This thread is about a NUDIX domain-containing protein from Streptomyces and a 93-residue minibinder against it.

Target sequence: MPGQRFSVLVAAIAVRDRRVLLLQRSEREKFLPGAWGVPCGKIEFGEELEDAVLRELKEESGLSGTVRSLVGSSRFMSEKDGVSLHNVQLNYVVTDLDGSVQLDESSQDHRWLRLSELRPFGLEPFIIDTIEQGLSCLQSLEAAGRHG

Starting binder, the first parent sequence: GGDDDEILERRAEQLINYLNALQYMIKELKKQVKGNKADAKKVAKLEKKAAKLMKRVRKLKKNGLDSKKLKKIKAKEKKAHDKVQELQDKYDQ

No binding was measured for anything here: the structures and the effects of every change are computed predictions.

### Round 1: Q14N

Q14 sat in the binder's first helix, where it hydrogen-bonded to the target's Q24 and to the backbone of G34. The change kept the amide but shortened the side chain. It underperformed the parent sequence in silico, so Q14 stayed. N14 made only slight contact with Q24 and G34, while the binder's Y18 gained packing against the target's R111. The likely reason is reach: asparagine is one carbon shorter.

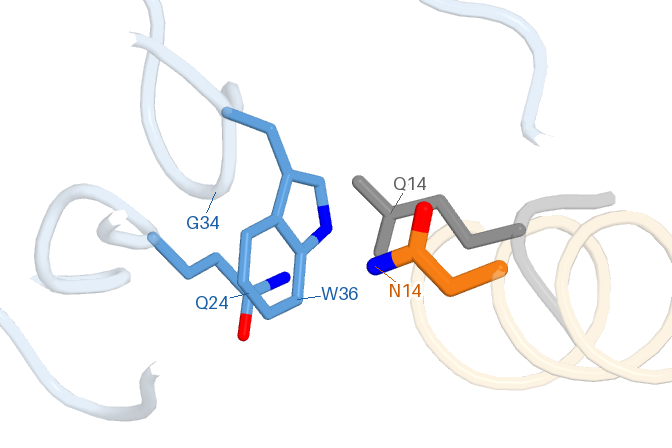
Close-up of Q14N near target residues Q24, G34 and W36, with the old side chain in gray, the new one in orange and the target in blue. Only one of the repeated predictions is pictured each time, with dashes for its possible hydrogen bonds; the text counts only contacts that most of the models share.

### Round 2: Y24L + E77R

Binder Y24, in helix 1, packed on the target's S116 and P120. E77, in helix 3, formed a salt bridge with the target's R111. Together the two changes were predicted to destabilize the complex by a large margin, and the parent sequence was kept. Neither new side chain was placed reliably enough to read its contacts. E77R probably hurt, since it set a positive charge where a negative one had faced an arginine, but the share owed to Y24L is unknown.

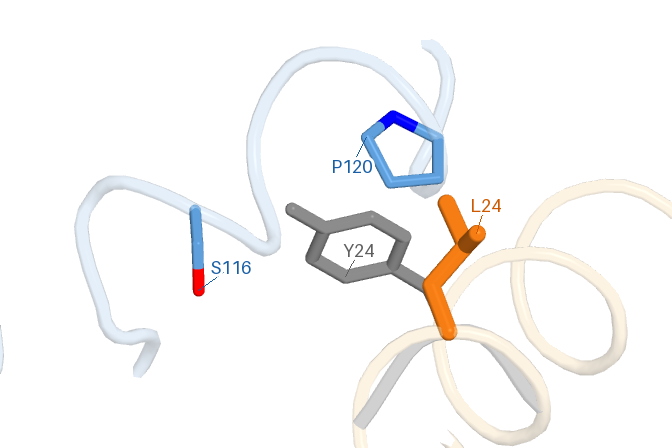
Close-up of Y24L, laid onto the pose of the earlier design, with target residues S116 and P120.

### Round 3: K72A

K72, in helix 3, had no steady contact with the target. Computed binding stayed about level, and the parent sequence was left as it was. A72 touched nothing steadily either, which fits a position outside the working interface.

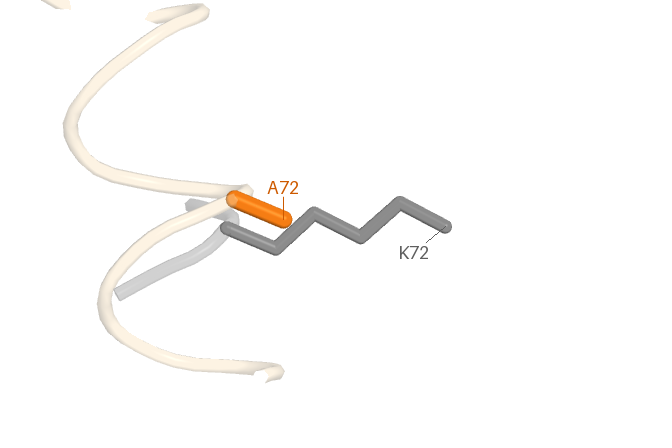
Close-up of K72A, with no target residue close enough to be drawn.

### Round 4: Q14N + K78R

Q14N came up again, now beside a change at K78, a helix 3 lysine that formed a salt bridge with the target's D109. The predicted effect was neutral, and neither change was carried forward. R78 kept the salt bridge, as expected when one positive side chain replaces another. N14 again made only slight contact with Q24 and G34. The contacts don't explain why Q14N cost something alone but not here.

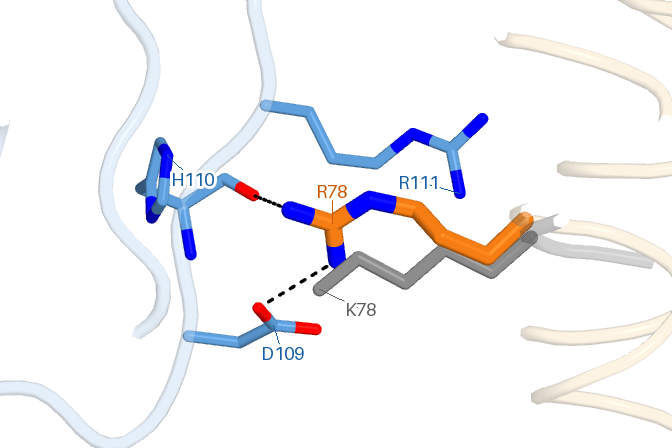
Close-up of K78R near target residues D109, H110 and R111.

### Round 5: N17Q

N17 packed on the target's F121 from helix 1. Glutamine has the same amide on a longer chain. Computed binding went down sharply, so N17 stayed. Q17 only grazed P120 and F121, although the backbone of binder Q85 gained a hydrogen bond to the target's R19. The extra length may simply have fitted poorly here.

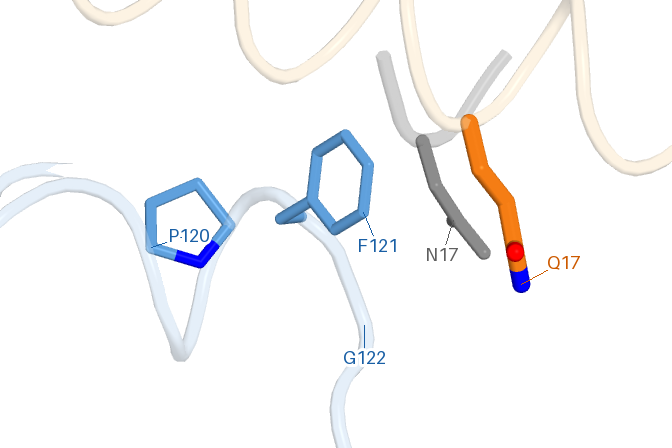
Close-up of N17Q near target residues P120, F121 and G122.

### Round 6: Q14F + A21M

This round put an aromatic ring at position 14, in place of the amide that bonded to Q24 and the G34 backbone. It also enlarged A21, which packed on the target's P120 and F121. The pair was predicted to destabilize the complex strongly, and the parent sequence stood. F14 packed on Q24 and G34 but lost both hydrogen bonds, which a phenyl ring cannot replace. M21 still packed on P120 and F121, Y18 gained packing on R111, and Q85 gained packing on E117. How the loss divides between the two changes can't be told.

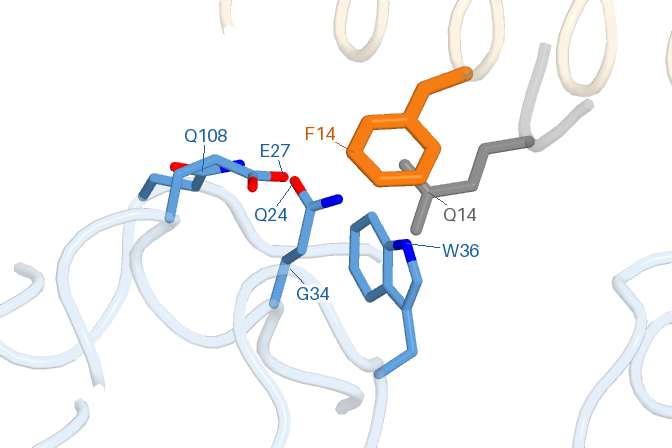
Close-up of Q14F near target residues Q24, E27, G34, W36 and Q108.

### Round 7: R11A + Q88N

R11, in helix 1, formed a salt bridge with the target's E27, and Q88, in helix 3, packed on the target's R114. In silico the double change fell far below the parent sequence, which was retained. A11 had no steady contact, though the neighboring R10 took up the salt bridge with E27. N88 made only slight contact with R19, R114 and E117, and H81 and Q85 both lost hydrogen bonds to E117. The shorter side chain at 88 may have played a part, but the two changes were never separated.

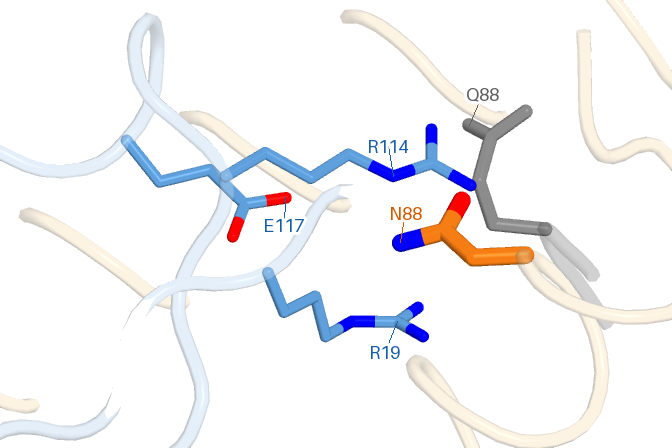
Close-up of Q88N near target residues R19, R114 and E117.

### Round 8: N17F + Q85H

Here N17, packed on F121, became a phenylalanine. Q85, which packed on the target's R19 and hydrogen-bonded to R114, E117 and the backbone of W112, became a histidine. The predicted effect was strongly negative, and both original residues stayed. F17 only skimmed P120 and F121, so a larger side chain again failed to settle at 17. H85 kept its bond to the W112 backbone and packed on R19 and W112, but lost those to R114 and E117. Q88 gained hydrogen bonds to R19 and E117, Y18 gained packing on R111, and H81 lost its bond to E117.

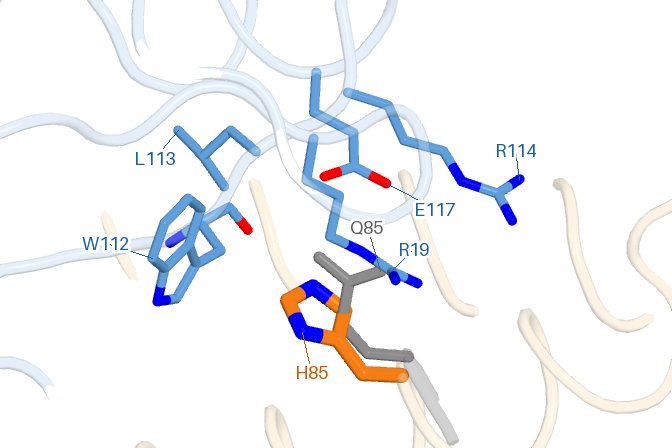
Close-up of Q85H near target residues R19, W112, L113, R114 and E117.

### Round 9: N20S + Y24N

N20 lightly touched the target's P120, and Y24 packed on S116 and P120. With both changed, the binder underperformed in silico, and the parent sequence was kept. Neither S20 nor N24 held a steady contact. A21 lost its packing on F121 and Q88 its packing on R114, while K74 gained a hydrogen bond to Q24 and K78 one to the backbone of H110. Loss of the aromatic ring at 24 is a plausible cause.

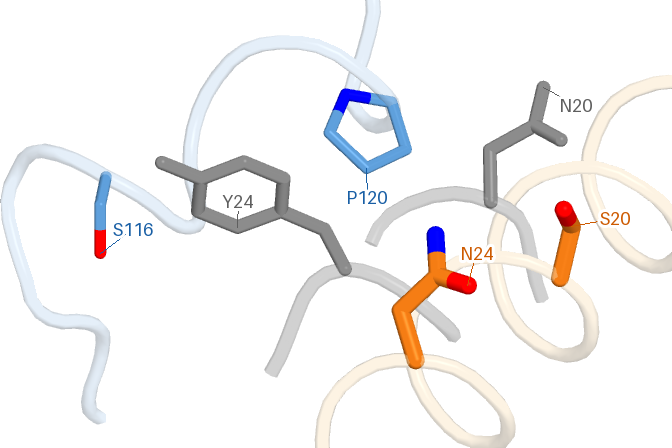
Close-up of Y24N and N20S near target residues S116 and P120.

### Round 10: D92N

D92, near the end of helix 3, formed a salt bridge with the target's R114. Asparagine is close in size but uncharged. Computed binding dropped by a wide margin, so D92 stayed. The pose of N92 was too uncertain to read, but losing the negative charge opposite an arginine is the likely reason.

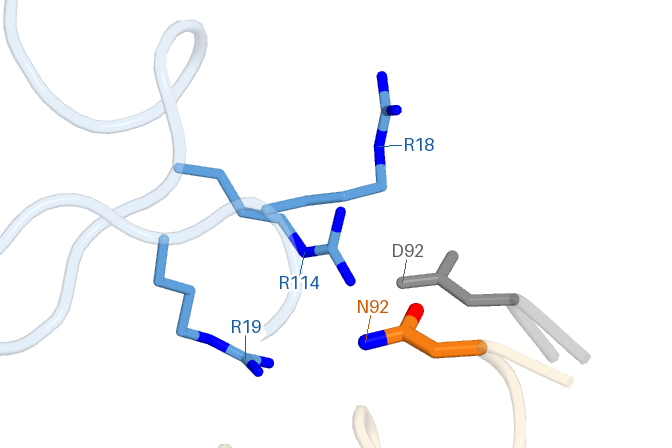
Close-up of D92N near target residues R18, R19 and R114.

### Round 11: Y18R + M25L

Y18 hydrogen-bonded to the target's W36 and packed on W36 and F121, and M25 packed on E117. The combination was predicted to destabilize the complex, and the parent sequence was unchanged. R18 packed on F121 and hydrogen-bonded to its backbone, but lost W36. L25 still packed on E117. The lost W36 contacts may account for the drop, though M25L can't be ruled out.

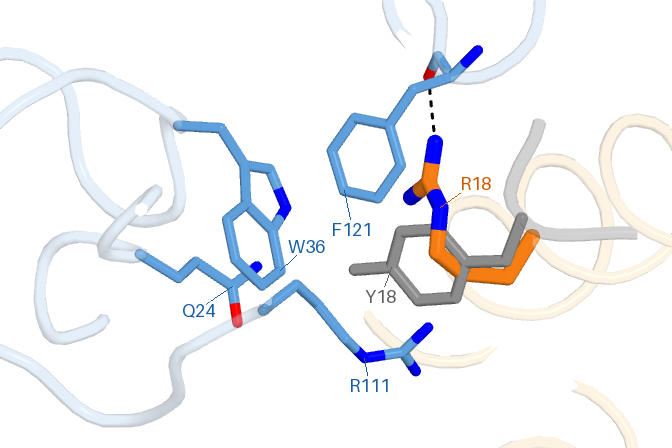
Close-up of Y18R near target residues Q24, W36, R111 and F121.

### Round 12: Y18E

The same tyrosine, with the same contacts to W36 and F121, was now replaced by a glutamate. This change outperformed the parent sequence in silico and was carried forward, so E18 belongs to the new parent. E18 kept the hydrogen bond to W36 and the packing on F121, and added a salt bridge with the target's R111. That opposite-charge pairing probably outweighed having D109, a like charge, nearby. Around it, R10 took over the salt bridge with E27 from R11, I7 packed on E27, and Y24 gained packing on E117, while H81 and Q85 lost hydrogen bonds to E117.

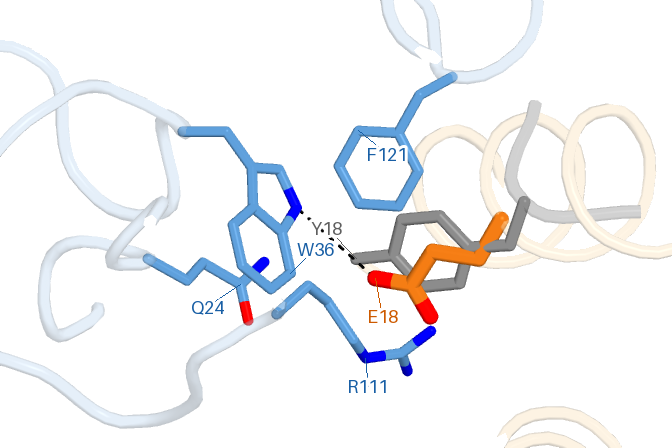
Close-up of Y18E near target residues Q24, W36, R111 and F121.

### Round 13: R10L + N20L

In the new parent sequence, R10 formed a salt bridge with the target's E27, packed on P33 and hydrogen-bonded to its backbone. N20 still only brushed P120. Computed binding went far down, and neither leucine was kept. L10 barely reached P33, and L20 touched P120 no more than N20 had. R11 picked up the salt bridge with E27, E18 packed on W36 and moved clear of D109, and K74 gained a hydrogen bond to Q24, but I7 lost E27. Leucine can neither pair with E27 nor hydrogen-bond to P33, a likely cost.

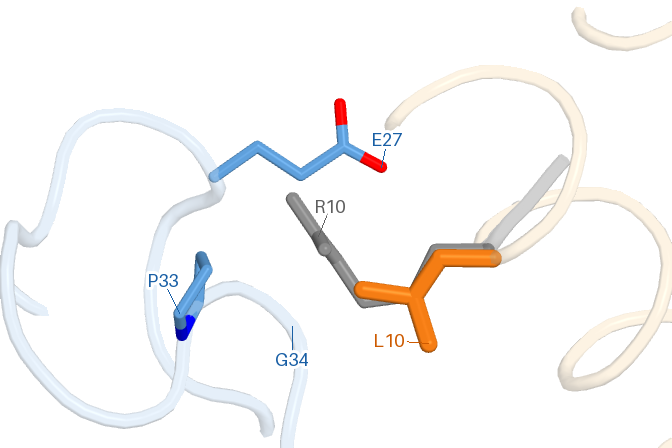
Close-up of R10L near target residues E27, P33 and G34.

### Round 14: Q14N + Q32A

Q14N returned, this time with E18 in place. Q14 still bonded to Q24 and the G34 backbone, and Q32 had no steady contact. The predicted effect was positive, and both changes joined the parent sequence. N14 kept the bond to the G34 backbone but lost Q24. R11 took the salt bridge with E27 over from R10, and Q88 gained hydrogen bonds to R19 and E117. Those gains may explain the improvement, but the credit can't be split between the two changes.

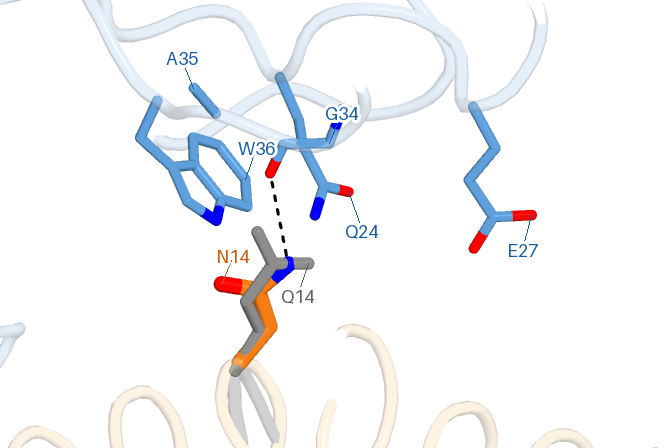
Close-up of Q14N near target residues Q24, E27, G34, A35 and W36.

### Round 15: M25Y + Q85S

M25 packed on the target's E117, and Q85 hydrogen-bonded to the backbone of W112. Against the parent sequence, the pair was predicted to be much worse, and it was dropped. Y25 packed on E117 and P120 and bonded to the E117 backbone. S85 lost W112 and bonded to R19 instead, through both side chain and backbone. R10 regained E27 but lost P33, R11 lost its packing on E27, H81 bonded to E117, and D89 paired with R114. Serine's short side chain may be the weak point, but the pair was not separated.

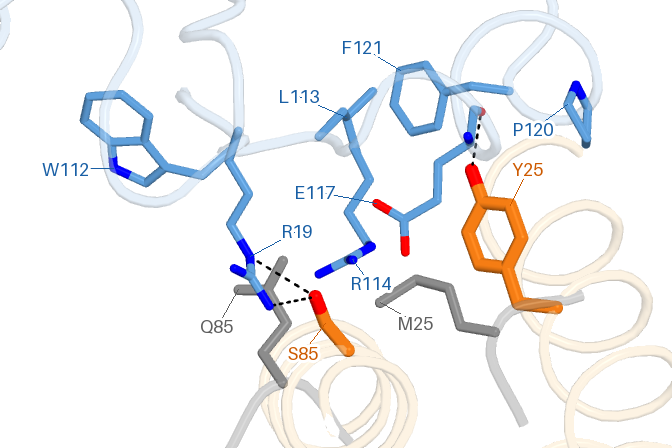
Close-up of M25Y and Q85S near target residues R19, W112, L113, R114, E117, P120 and F121.

### The overall best

The best design was the parent sequence from round 14, which carries Q14N, Y18E and Q32A and is predicted to bind far better than the starting binder.

Final binder: GGDDDEILERRAENLINELNALQYMIKELKKAVKGNKADAKKVAKLEKKAAKLMKRVRKLKKNGLDSKKLKKIKAKEKKAHDKVQELQDKYDQ

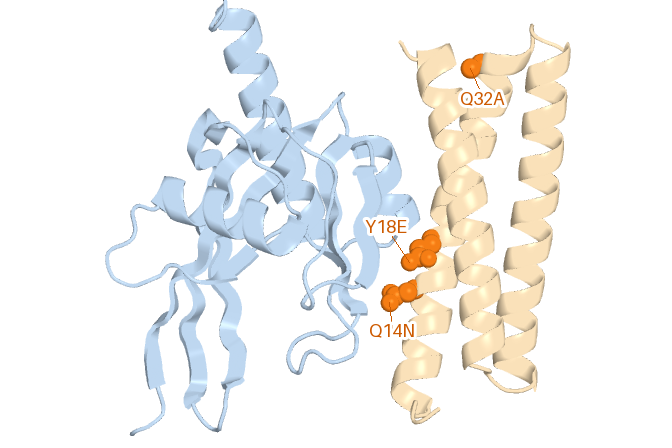
The whole final complex, with the target in pale blue, the binder in pale orange and the side chains that differ from the start as orange spheres.

### What this target wants from a binder

The predictions favor matching charges. The target's R19, R111 and R114 call for acidic side chains: D92 was costly to neutralize, and E18 was the one single change that helped. E77 and D89 make similar salt bridges, though E77 was changed only alongside Y24 and D89 never was. The target's E27 and D109 suit basic residues, supplied by R10, R11 and K74. R10 and R11 can trade the E27 salt bridge, yet both rounds that removed one of them scored far worse, each with a second change present.

Along helix 1, position 14 favors a small amide that reaches the G34 backbone. Asparagine's value there depended on its surroundings, and phenylalanine did badly in company with A21M. Position 17 favors asparagine, as both larger replacements lost heavily, one of them on its own. Position 24 appears to want its tyrosine against S116 and P120, though it was only ever changed with a partner. In helix 3, Q85 and Q88 look best left as glutamines, with the same caution.

What to avoid is a positive charge facing the arginines, bulk at position 17, and loss of the acid at 92. Positions without target contact, such as 72, offer little to gain: K72A changed almost nothing.